Student: The site on this Smr domain-containing protein from a Poribacteria bacterium has a tryptophan in a loop, alongside a helix and strands. The target sequence is: MVKLDLHGVKHDKIHDTVEDFILCHDPPLEIITGNSGKMKQLVIEKLSEYDFQYRYKDWMNLGSLIIYETDDCQRSEG

The starting antibody Fv is: VH: QVQLQQSGTELVMPGASVKMSCKASGYTFTQYALHWVKQRPGQGLEWIGSIDNVFNKISHNEKFKGKATLTVDESSSTAYMQLSSLTSEDSAVYFCSRFDILLLYSDYWGQGTSVTVSS VL: DIVLTQSPAILSVSPGERVSFSCRASQNINDNLHWYQQRTNESPRLIIKYIDDLLSGIPSRFSGSGSGTDFTLSINSVESEDIADYYCQQINSLPLTFGGGTKLELK

How should I read the mutants?

Tutor: All structures and binding effects here are computed estimates, untested by experiment. Numbering runs sequentially along each chain. Antibody residues are marked heavy or light; the rest, including that tryptophan, W59, are the target's.

Student: Heavy I101 in CDR-H3 grazes Y56, while light D31 in CDR-L1 hydrogen-bonds to S36 and the backbone of G37 and K38. What do heavy I101Y and light D31N do together?

Tutor: They rank far lower than the start, with no reliable pose. Aspartate's charge may suit the backbone amides at the helix's beginning, or tyrosine may be too bulky; the pair cannot tell us which.

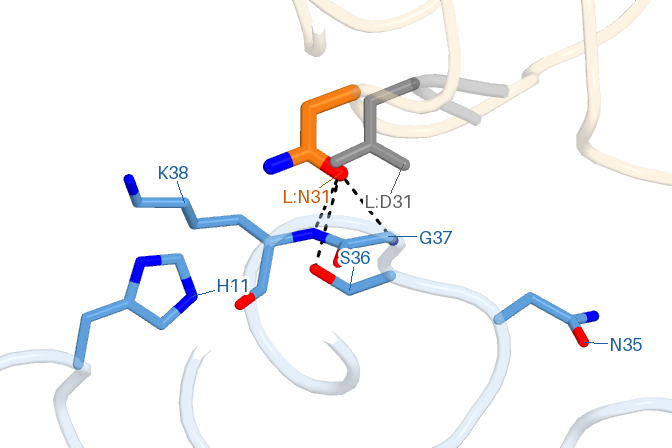
Light D31N near target N35, S36, G37 and K38, with the old side chain gray, the new orange and target residues blue. Only one of the repeated predictions is pictured each time, with dashes for its possible hydrogen bonds; the text counts only contacts that most of the models share.

Student: What about heavy D52Y, where the CDR-H2 aspartate only brushes W59?

Tutor: It is predicted to be tolerated, without gain. Tyrosine packs against W59, but heavy F55 leaves R55, perhaps cancelling the benefit. The start remains the parent sequence.

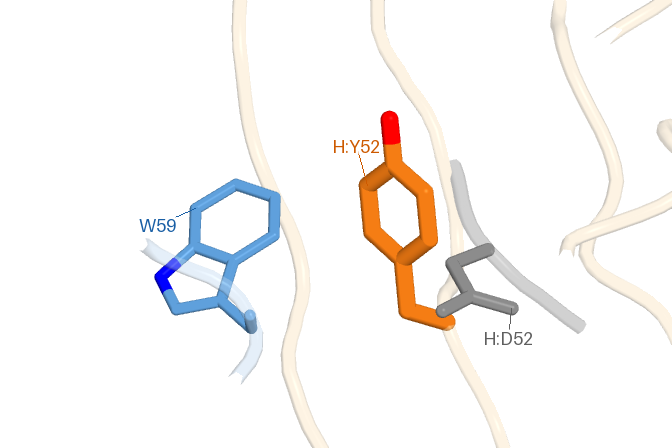
Heavy D52Y beside target W59.

Student: Heavy L104 rests against K40, Y56 and L62, and light N32 hydrogen-bonds to the N35 backbone. Suppose we make heavy L104F and light N32Q?

Tutor: That is predicted to be severely damaging, and no trustworthy pose emerges. Both side chains grow, so either might crowd the interface.

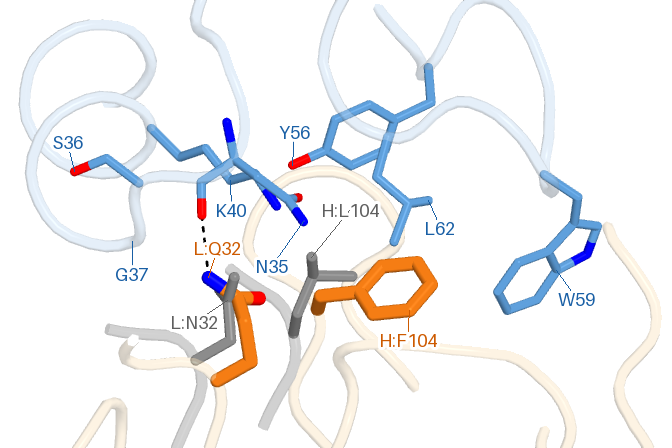
Heavy L104F and light N32Q with target N35, K40, Y56 and L62.

Student: Light N30 makes only glancing contact with N35. How does light N30I fare?

Tutor: It is predicted to bind more tightly and becomes the parent sequence. Isoleucine packs against N35 and S36, and light Y50 gains a backbone hydrogen bond with K38. Its branched shape probably fits this polar loop snugly.

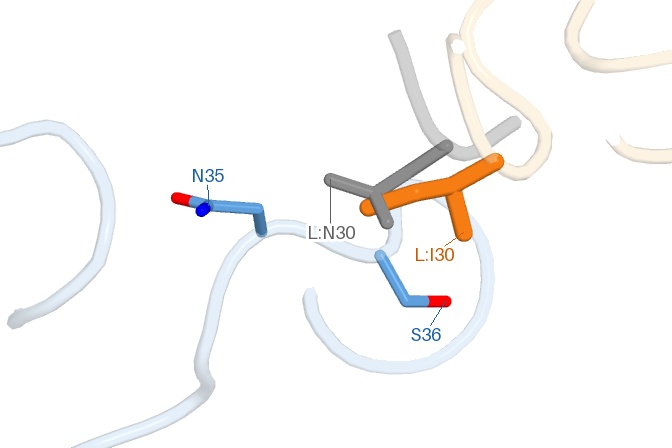
Light N30I beside target N35 and S36.

Student: Light D52 in CDR-L2 forms a salt bridge with K38. What happens with light D52S?

Tutor: The ranking hardly moves, and we keep aspartate. Serine makes no lasting contact, and other contacts reshuffle. The bridge seems dispensable, perhaps because water competes for both charges.

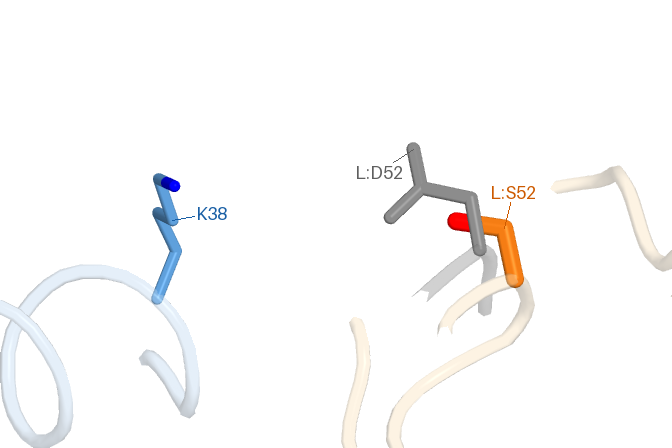
Light D52S near target K38.

Student: And light K49F, at a framework lysine that hydrogen-bonds to Q41?

Tutor: This replacement is predicted to be tolerated, though it is not adopted. Phenylalanine scarcely reaches Q41, but new packing elsewhere, including light Y50 against K38, may compensate.

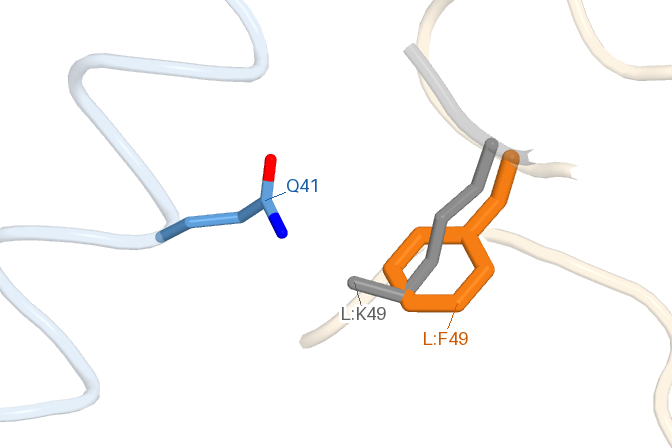
Light K49F near target Q41.

Student: Heavy T28 in CDR-H1 has no consistent target contact. Does heavy T28I matter?

Tutor: It ranks about level, so threonine stays. Isoleucine also makes no lasting contact, which likely explains the indifference.

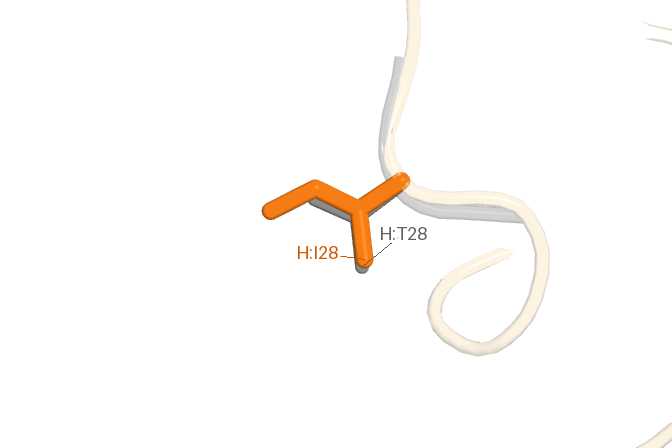
Heavy T28I, with no target residue close enough to draw.

Student: Heavy K57 lies against W59, and heavy L104 against K40, Y56 and L62. What of heavy K57R with heavy L104V?

Tutor: The mutant is predicted to bind more weakly. Arginine only skims W59, light L94 loses that tryptophan, and the shorter valine keeps just L62. Thinner packing at either position could be responsible.

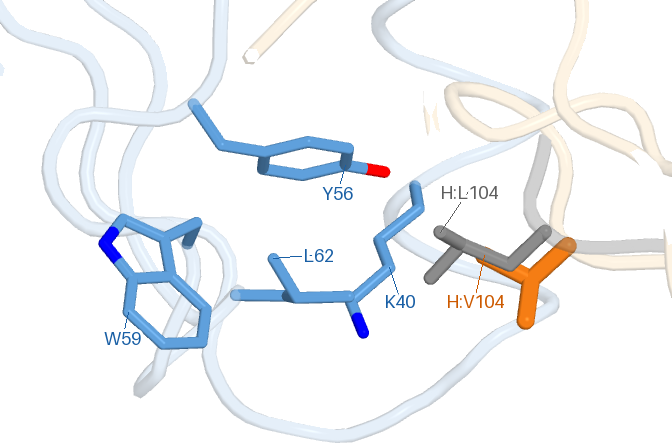
Heavy L104V with target K40, Y56, W59 and L62.

Student: Heavy F55 packs against R55, and light D53 just touches Q41. How about heavy F55Y and light D53E?

Tutor: Together they are predicted to be advantageous, and both enter the parent sequence. Tyrosine keeps R55 and hydrogen-bonds to the Y56 backbone. Glutamate forms a salt bridge with K38 and a hydrogen bond with Q41. The added hydroxyl and the longer reach are both plausible contributors.

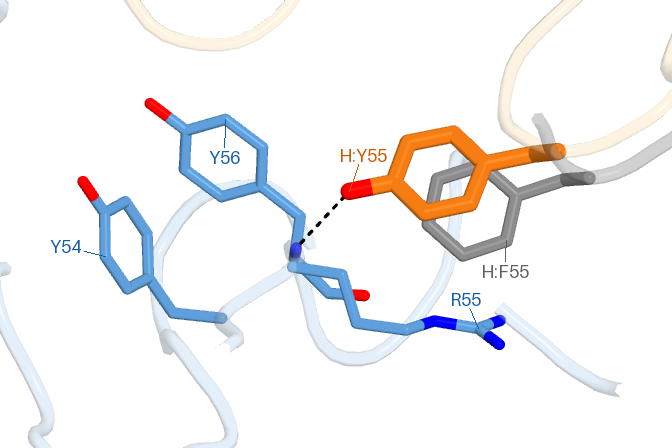
Heavy F55Y with target Y54, R55 and Y56.

Student: Light I30 covers N35 and S36, while light N92 now has no stable contact. What if we revert with light I30N and add light N92S?

Tutor: That ranks lower. Both new residues hydrogen-bond to N35, yet light D31, N32 and Y50 lose contacts with the helix. Losing isoleucine's packing is the likelier cause, given its earlier benefit alone.

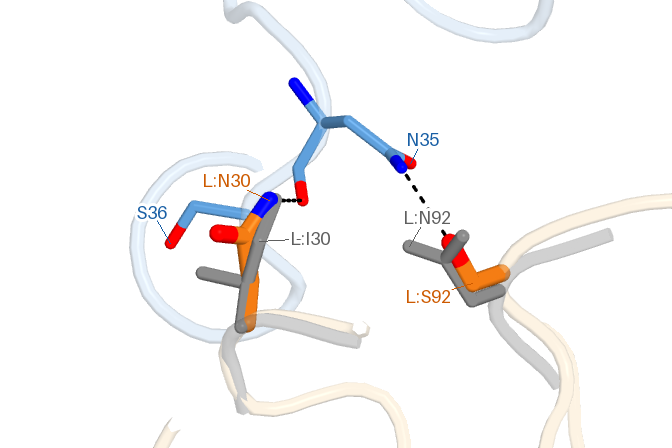
Light I30N and light N92S beside target N35 and S36.

Student: Light N32 bonds to the N35 and G37 backbone; light Y50 lies along G37, K38 and Q41. What follows from light N32T and light Y50F?

Tutor: Predicted binding is far weaker, with no dependable pose. Threonine may be too short for those bonds, or tyrosine's hydroxyl may matter. Neither is changed alone.

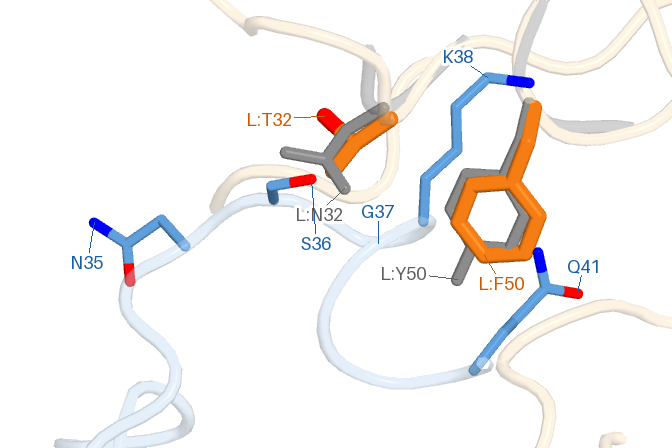
Light Y50F and light N32T, overlaid on the parent sequence's pose, with target N35, G37, K38 and Q41.

Student: Heavy Y55 contacts R55 and the Y56 backbone, and light L94 leans on W59. How do heavy Y55W and light L94I compare?

Tutor: They are predicted to be damaging. Tryptophan retains R55 but lacks the hydrogen bond, isoleucine shifts to M60, and heavy K57 also leaves W59. Either the lost bond or the lost packing could account for it.

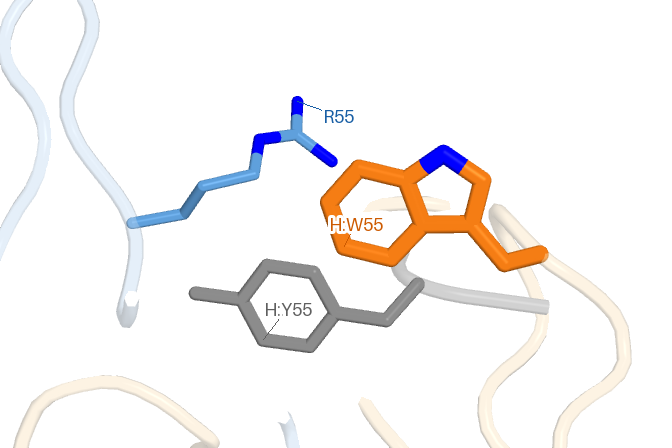
Heavy Y55W beside target R55, with the old binder overlaid on the new pose.

Student: Heavy L104 now sits against Y56, and light I30 against N35 and S36. What about heavy L104F with light I30L?

Tutor: This mutant ranks lower. Phenylalanine keeps Y56, but leucine loses S36, suggesting that shape matters beyond hydrophobicity. Since a pose survives with heavy F104, light N32Q looks more suspect in the earlier pairing, although the parent sequence differed.

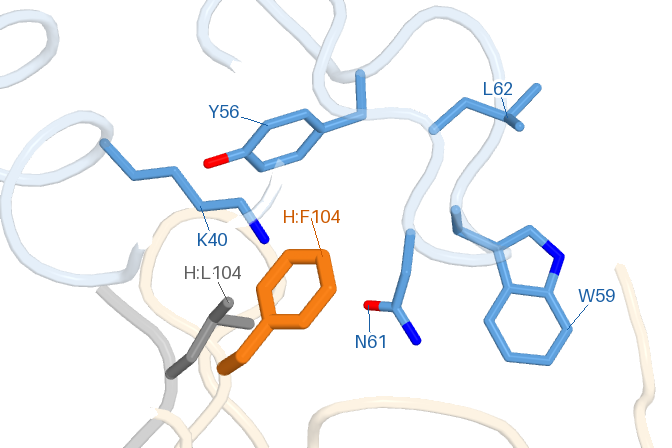
Heavy L104F with target K40, Y56, W59 and L62.

Student: Heavy I101 grazes Y56. Heavy L102 packs against Y54 and Y56, with a backbone hydrogen bond to Y56. What do heavy I101V and heavy L102K do?

Tutor: They rank far lower. Valine still grazes Y56. Lysine keeps Y54 and the backbone bond but loses Y56 packing, while heavy L103 comes away from Q41 and I44. A charge probably suits this hydrophobic patch poorly, though valine's share is unresolved.

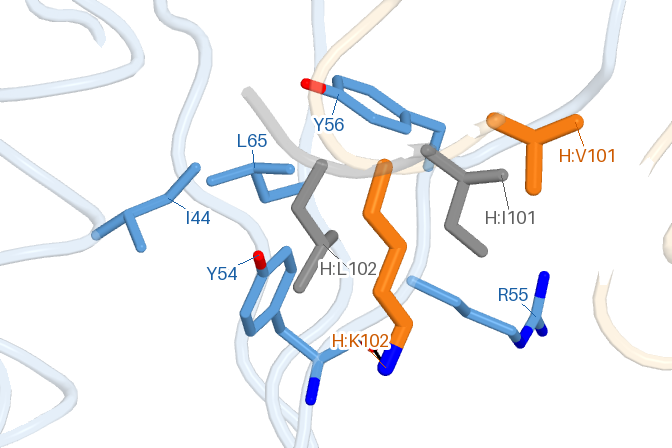
Heavy L102K and heavy I101V with target I44, Y54 and Y56.

Student: Heavy S59 lightly touches W59, and light E53 engages K38 and Q41. And with heavy S59N plus light E53Y?

Tutor: Weaker binding is predicted. Asparagine merely brushes W59 and M60, tyrosine finds no lasting partner, and light K49 loses Q41. The missing glutamate contacts seem the likeliest explanation.

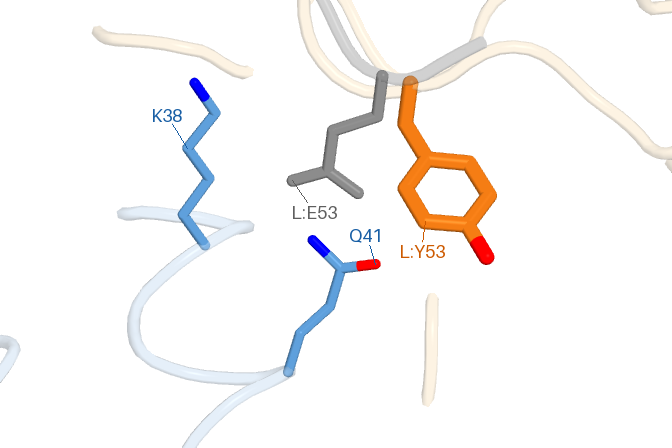
Light E53Y near target K38 and Q41.

Student: Heavy L34 makes no regular target contact, while heavy L102 holds Y54 and Y56. What comes of heavy L34D and heavy L102I?

Tutor: The pair is predicted to be damaging. Isoleucine keeps leucine's contacts and adds I44, but several helix contacts elsewhere disappear. Aspartate stays off the target and might disturb the heavy domain's own packing; isoleucine could also shift CDR-H3.

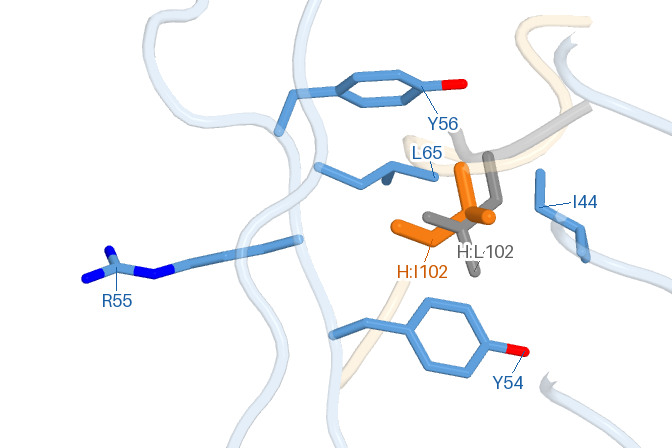
Heavy L102I with target I44, Y54 and Y56.

Student: Heavy F99 has no persistent target contact, and heavy I101 grazes Y56. What about heavy F99Y with heavy I101V?

Tutor: This ranks higher, and both are kept. The contacts are essentially unchanged and don't explain the gain. Valine's presence here does point toward heavy L102K as the earlier problem.

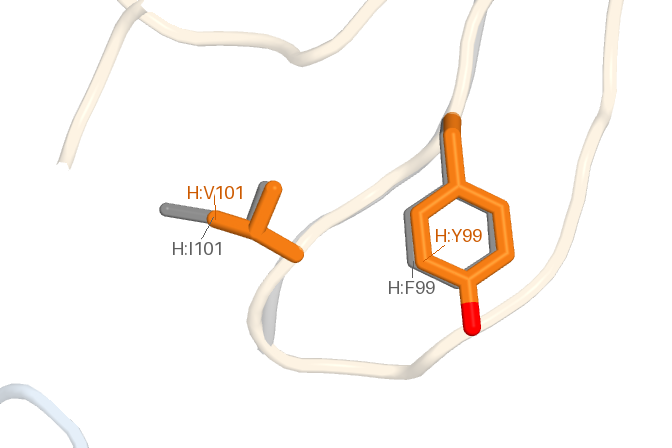
Heavy I101V and heavy F99Y, with no target residue close enough to draw.

Student: Which design is best overall?

Tutor: That mutant, carrying heavy F55Y, F99Y and I101V with light N30I and D53E. It ranks far higher than the start, with a confidently predicted interface. Its sequence is: VH: QVQLQQSGTELVMPGASVKMSCKASGYTFTQYALHWVKQRPGQGLEWIGSIDNVYNKISHNEKFKGKATLTVDESSSTAYMQLSSLTSEDSAVYFCSRYDVLLLYSDYWGQGTSVTVSS VL: DIVLTQSPAILSVSPGERVSFSCRASQNIIDNLHWYQQRTNESPRLIIKYIDELLSGIPSRFSGSGSGTDFTLSINSVESEDIADYYCQQINSLPLTFGGGTKLELK

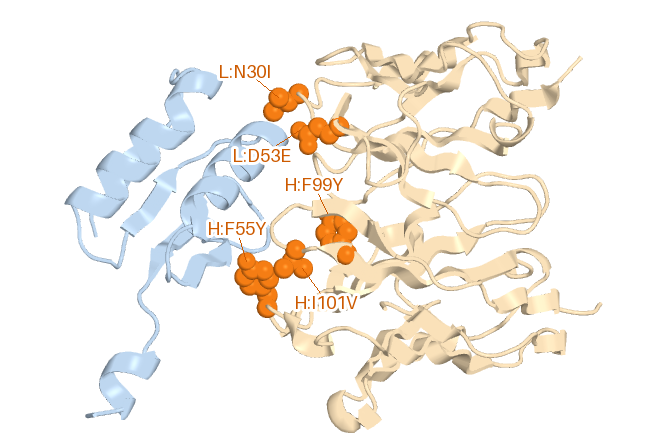
The final complex, target pale blue and binder pale orange, with side chains that differ from the start as orange spheres.

Student: So what does this target want?

Tutor: The predictions favor leucines at heavy 102 to 104, covering Y54, Y56, Q41, I44 and L62. Tyrosine at heavy 55 supplies a ring against R55 and a hydroxyl for the Y56 backbone, while heavy K57 rests on W59.

Around N35 to K38, they favor isoleucine's packing at light 30, with light D31 and N32 making short polar links. Along the helix, they favor light Y50 and a glutamate at light 53 that reaches K38 and Q41. Light 49 and 52 appear more forgiving.

They argue against a charge at heavy 102, resizing heavy 104, disturbing light 31, 32 or 50, and trading away light I30 or E53. Those cautions come mostly from paired replacements, so each position's share remains an inference.